The target is a PIN domain protein from Candidatus Methanofastidiosa.

Target sequence: MFGFIDTIVISETYFNYIKILASDKFGLSLLEVVTTLKKNPDLLETIDIDPVDKLFEIDNIRLLTVNNQKDIKEFIAKYKLLPNDAIHAACCKEYNVINIATNDSDFNRVDFLNTWSP

Starting minibinder sequence: SRFGMAFMASRGKRIGKNIPPDDDPEVNSYLDEIARLAEELSKEKDDDKAYLIALRLLKALIGFVLARERN

Structure prediction before any mutation:
Amino acid sequence: MFGFIDTIVISETYFNYIKILASDKFGLSLLEVVTTLKKNPDLLETIDIDPVDKLFEIDNIRLLTVNNQKDIKEFIAKYKLLPNDAIHAACCKEYNVINIATNDSDFNRVDFLNTWSP
Amino acid sequence: SRFGMAFMASRGKRIGKNIPPDDDPEVNSYLDEIARLAEELSKEKDDDKAYLIALRLLKALIGFVLARERN
């Protein structure tokens, strides 16, 4: 089975890696990390996020992008998805992906998708 | 964030099950940690606790990749 990601997943992965590295390096709780980094943006210079790119290179992961914005609006209305989730579903439709890996039960409402909980 | 957790759990599960032990003890330590965290993540029902496990799994996955490149 090939994995598929979109730009939102990429952004979340970079952000989550920044959070855990900053938490460990500066002794901050996860609640404190975002505030501290916003107050002291130079701290980002001490966090190397290049290794995240190597994680994306494992096992033929494909990057999907949304090219049909009408699908996003349709899926918000039809499936009652919040916008970021509607983008995930729209990417799946545009690329004919029917299998999505998520713990989010909101995707059970999407009739063309099979949801797999890891 | 739920997609990020699923992505990391999927990666951890594949790596933990499909990559054979290495000669490097550091790489093997990451493989053990990845397998443990992926199992914990799959069982955790509390979203806040699952998020923390997923962040630890992400760090371990990247540590594994970096350790393997040094060998």

Every structure here is computed rather than measured, as is every gain or loss in binding, which reflects how a model scores the variant's interface.

The first step, S1V, is predicted to be harmless, though no improvement. Ser1, at the binder's tip, only grazes target Glu12, and valine makes no lasting contact, so there seems little to lose. The starting design remains the baseline.

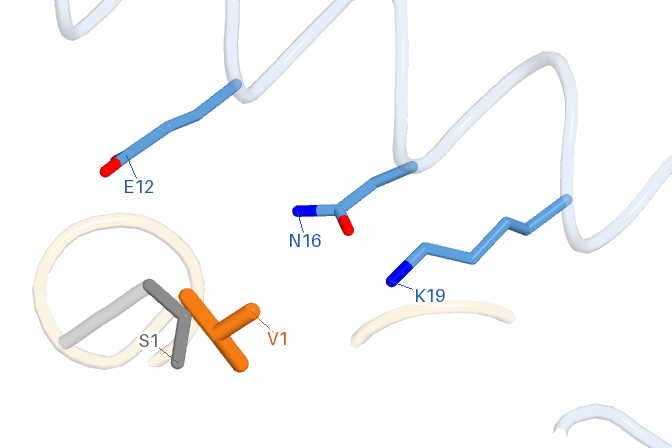
S1V near target Glu12, Asn16 and Lys19, with the old side chain in gray, the new one in orange and target residues in blue. In every panel, a dashed line is a polar contact in that particular model; the description keeps to bonds found in a majority of the models.

Next, L55Y, I62T and E69Q together come out far behind in the prediction. All lie on the binder's third helix, where Leu55 rests against target Asn16, Ile20 and Leu30, Ile62 fills a patch formed by target Tyr17, Pro51, Val52 and Leu55, and Glu69 pairs with target Lys54. The variant cannot be placed reliably. Added bulk, a polar group in an oily patch and a lost salt bridge could each contribute.

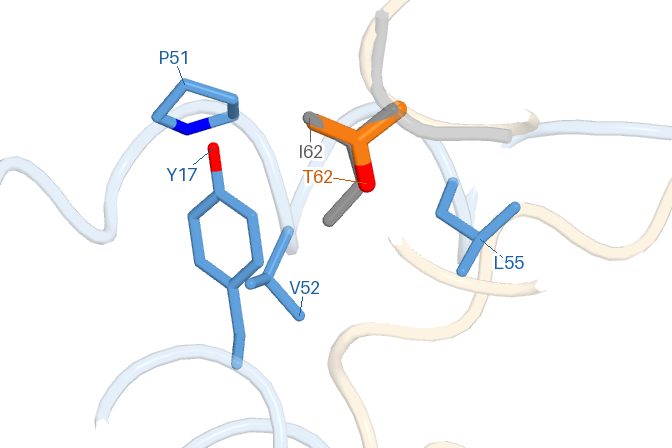
I62T, overlaid on the baseline pose, with target Tyr17, Pro51, Val52 and Leu55.

L55A alone is inferior by the score. Alanine is probably too short to cover target Asn16, Ile20 and Leu30 as the binder's leucine does, although the modelled pose is too uncertain to confirm this.

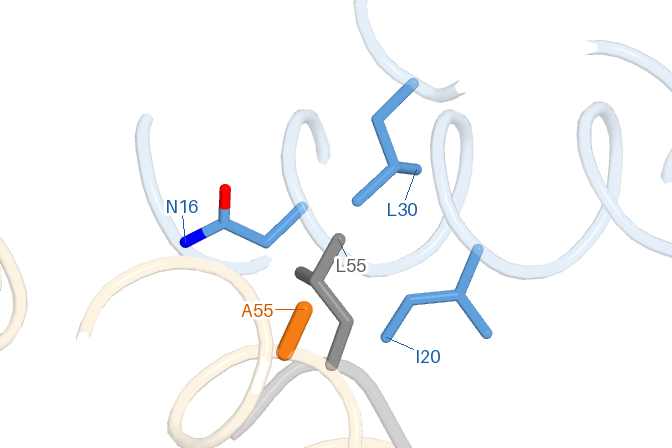
L55A beside target Asn16, Ile20 and Leu30.

Combining R11L, I15W and K59M leaves the prediction about level, and the baseline stands. On the first helix, Arg11 has a salt bridge to target Asp59 and a hydrogen bond to the backbone of target Ile58, whereas leucine merely brushes target Leu55. Trp15 lies against target Leu55 and Ile58, where isoleucine hardly reaches. On the third helix, Met59 gives up lysine's salt bridge to target Asp24 but still covers target Ile20 and adds Tyr17. New nonpolar packing may offset the lost polar contacts.

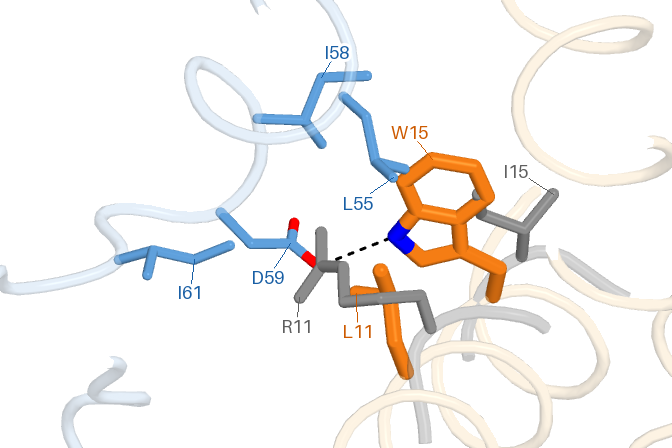
R11L and I15W with target Leu55, Ile58, Asp59 and Ile61.

K59A is predicted to be very harmful. Alanine can supply neither the charge that pairs with target Asp24 nor the long chain that covers target Ile20, and no dependable pose emerges. Since methionine is tolerated in the previous combination, length may matter more here than charge.

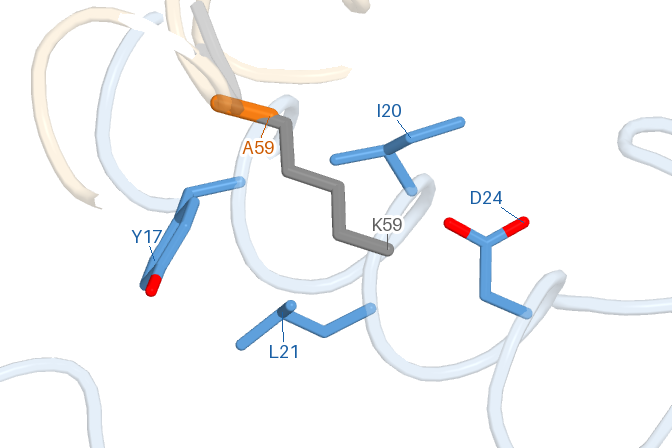
K59A, overlaid on the baseline pose, with target Tyr17, Ile20, Leu21 and Asp24.

By the score, R56I is far inferior. Arg56, on the binder's third helix, has no persistent contact with the target, yet replacing it leaves the complex without a reliable pose. The contacts do not explain this result.

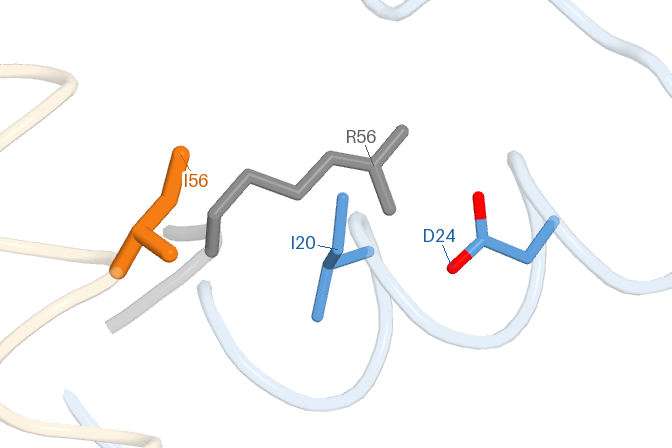
R56I, overlaid on the baseline pose, near target Ile20 and Asp24.

R11M comes out far ahead in the prediction and becomes the baseline. The binder surrenders arginine's bonds to target Asp59 and Ile58, and methionine settles against target Leu55. Binder Phe64 now meets target Ile58, and binder Val65 reaches target Leu55. A flexible, nonpolar side chain may let both helices close around this oily patch. Leucine at this position barely reaches it, though that variant carries other changes.

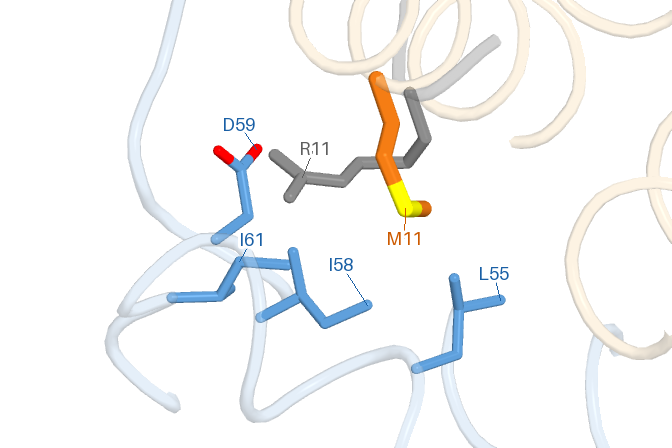
R11M among target Leu55, Ile58, Asp59 and Ile61.

With A6N, the score hardly moves, and the change is not kept. Ala6, on the binder's first helix, sits against target Thr102 and Pro118. Asparagine keeps both contacts and adds a hydrogen bond to Thr102, but binder Arg2 loses touch with target Asp104, which may cancel the benefit.

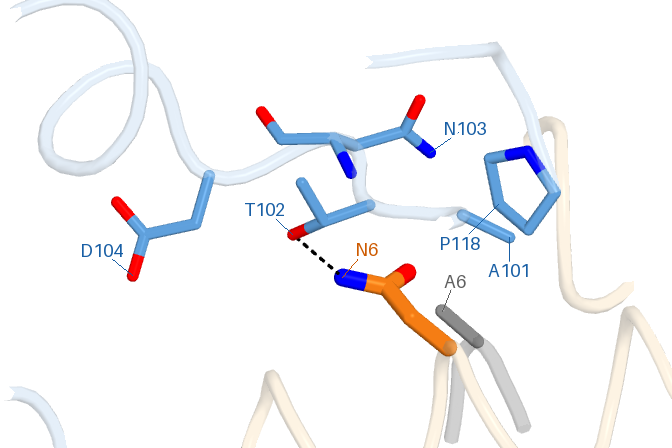
A6N with target Thr102, Asn103, Asp104 and Pro118.

The prediction puts F3L behind the baseline. Binder Phe3 nestles among target Phe4, Val9, His88 and Phe107. Leucine retains only His88 of these and picks up Ile100, suggesting that a smaller side chain without a flat ring fills this aromatic pocket less well.

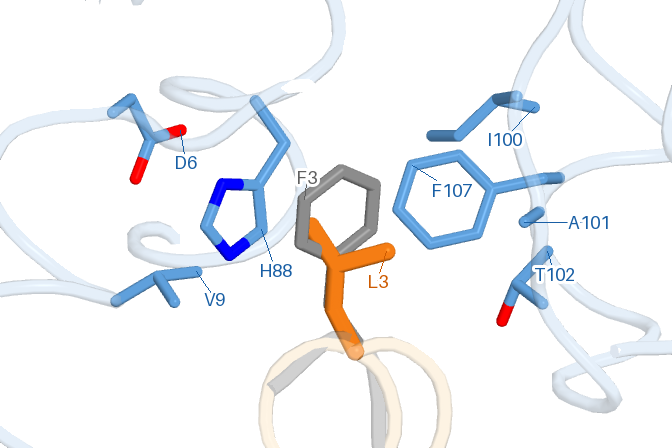
F3L with target Val9, His88, Ile100 and Phe107.

Together, F3R, Y51F and I62L are predicted to be severely harmful. Arginine brings a charge to the largely nonpolar Phe3 pocket. Phenylalanine lacks the hydroxyl with which binder Tyr51 hydrogen-bonds to target Asn16 and Lys19, and leucine alters the shape facing target Tyr17, Pro51, Val52 and Leu55. The pose is uncertain, and no single change can be blamed.

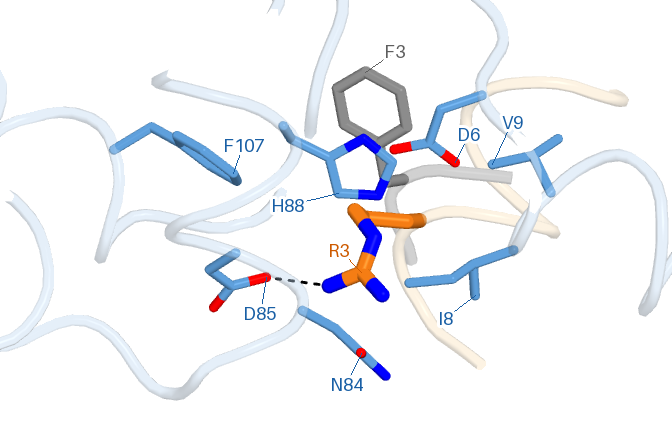
F3R near target Asp6, Val9, Asp85, His88 and Phe107.

L58F falls far behind in the prediction. On the third helix, binder Leu58 fits against target Thr13, Asn16, Tyr17 and Ile20. Phenylalanine keeps these and adds target Leu55, but binder Tyr51 loses its packing against target Asn16, and binder Leu55 parts from target Leu30. The ring probably crowds an already filled site and disturbs its neighbors.

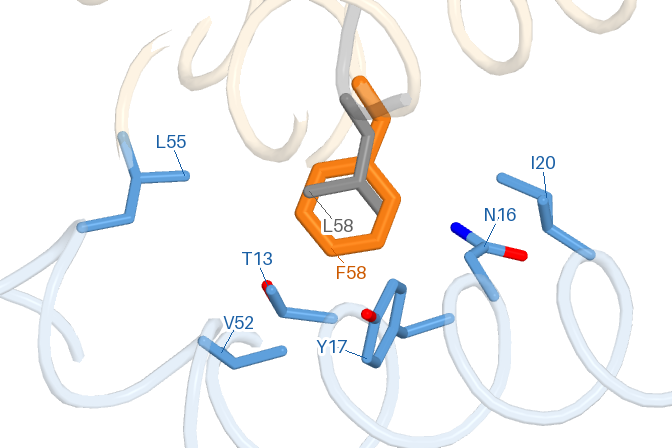
L58F with target Thr13, Asn16, Tyr17, Ile20 and Leu55.

A step joining F3M, M11V and S42G is inferior by the score. Met3 misses the rings of target Phe4 and Phe107, while the short Val11 only skims target Leu55 and Asp59. On the second helix, Gly42 lacks the backbone hydrogen bond that Ser42 makes to target Asn103. The thinner packing fits the earlier results at positions 3 and 11, but the effects cannot be separated.

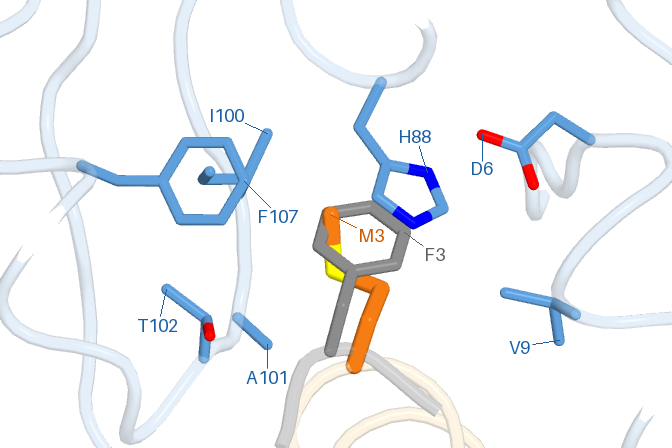
F3M with target Val9, His88, Ile100 and Phe107.

The combination of R2L, G4W and S42E is predicted to be helpful, and all three changes enter the baseline. Leu2 lies against target Asp104, as arginine does. Where Gly4 scarcely meets the target, tryptophan spreads across target Glu12, Thr13 and Asn16 and hydrogen-bonds to Thr13. Glu42 loses the bond to target Asn103 and just grazes Pro118. Tryptophan adds the most visible contact, but this step cannot assign it the credit.

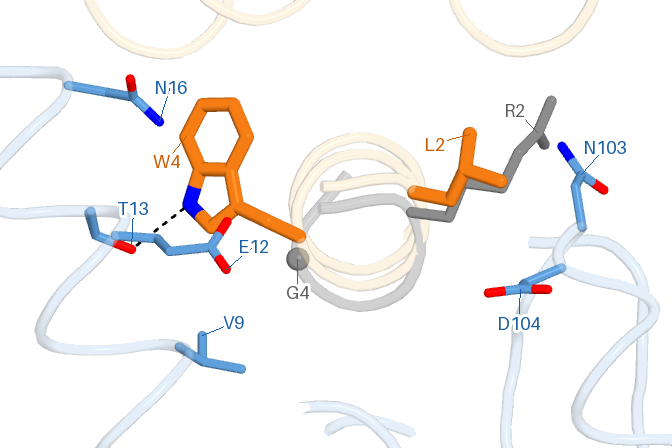
G4W and R2L with target Val9, Glu12, Thr13, Asn16 and Asp104.

Tried on this baseline, A6N comes out ahead in the prediction and is carried forward. Asparagine again hydrogen-bonds to target Thr102 and now also to the backbone of target Asn103. It leaves target Pro118, which binder Ser10 picks up, and the binder keeps its contact with target Asp104. These differences may explain why a previously neutral change helps in new surroundings.

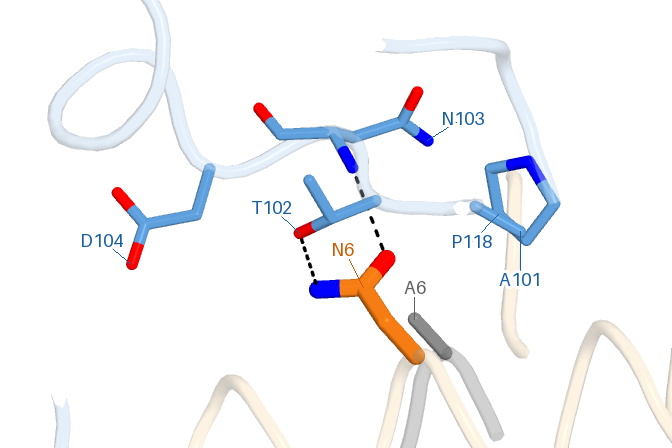
A6N beside target Ala101, Thr102, Asn103, Asp104 and Pro118.

L2G is predicted to be harmful. Without a side chain, binder position 2 no longer touches target Asp104. Glycine may also loosen the start of the first helix, next to Phe3 and Trp4.

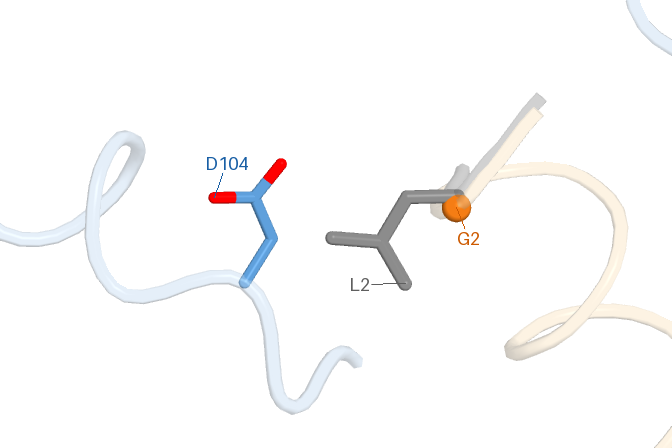
L2G next to target Asp104.

Changing three residues on the second helix, V27I, S29K and R36K, is harmless by the score but gains nothing, so the baseline stays. None of these positions makes steady contact with the target before or after, which probably explains the indifference.

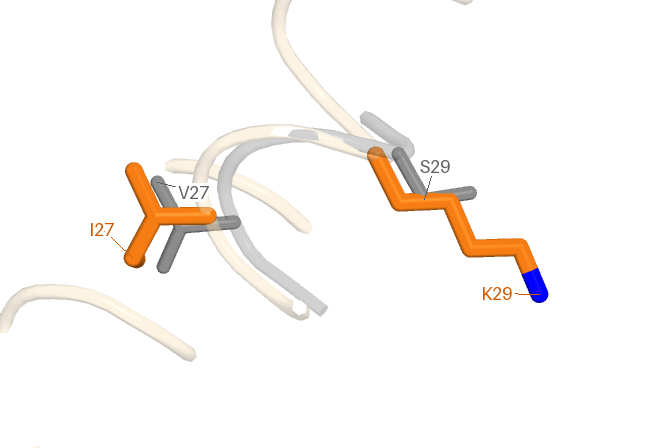
V27I and S29K, with no target residue close enough to be drawn.

W4F comes out behind in the prediction. Phenylalanine still covers target Glu12, Thr13 and Asn16, but it lacks the ring NH that lets tryptophan hydrogen-bond to Thr13. Binder Phe3 also loses target Val9, and binder Asn6 trades the backbone of target Asn103 for that of Ala101. Tryptophan's size and hydrogen bond may together hold this end of the helix in place.

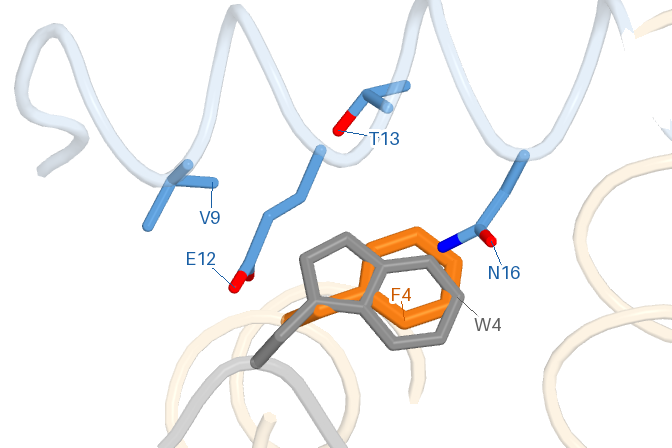
W4F with target Val9, Glu12, Thr13 and Asn16.

The best design overall carries R2L, G4W, A6N, R11M and S42E. It is far superior to the starting design by the score, and its interface is predicted with confidence.

Final sequence: SLFWMNFMASMGKRIGKNIPPDDDPEVNSYLDEIARLAEELEKEKDDDKAYLIALRLLKALIGFVLARERN

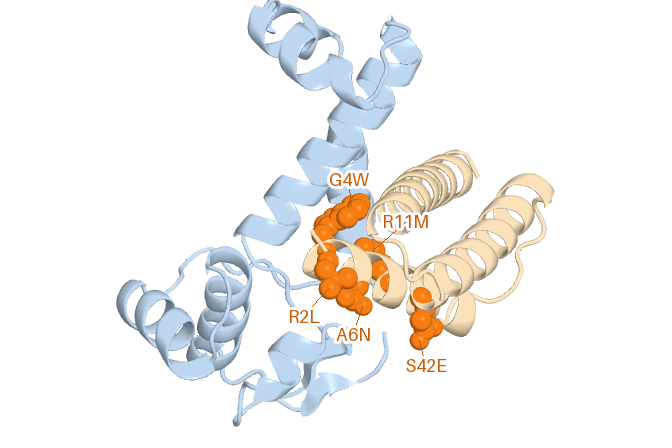
The whole final complex, with the target in pale blue, the binder in pale orange and the side chains that differ from the start as orange spheres.

Against this target, the predictions favor well-fitted nonpolar side chains on the binder's first and third helices, supported by a few hydrogen bonds. On the first helix, they favor Phe3 in the pocket of target Val9, His88 and Phe107, Trp4 bonded to target Thr13, and a long, flexible Met11 against target Leu55. Position 2 does better with a side chain to meet target Asp104, and Asn6 helps when it can reach both target Thr102 and Asn103.

On the third helix, the predictions favor keeping leucines at 55 and 58 against target Asn16 and Ile20, and a long side chain at 59, with lysine also pairing with target Asp24. Arg56 is worth keeping, for reasons the contacts do not reveal. Tyr51, Ile62 and Glu69 make well-matched contacts, but they are changed only in groups, so their individual worth is uncertain.

The predictions argue against smaller side chains at binder positions 2, 3, 4, 55 and 59, and against a bulky ring at 58. They also warn against assuming that every salt bridge must be preserved, since the largest predicted gain comes from trading the one at position 11 for nonpolar packing.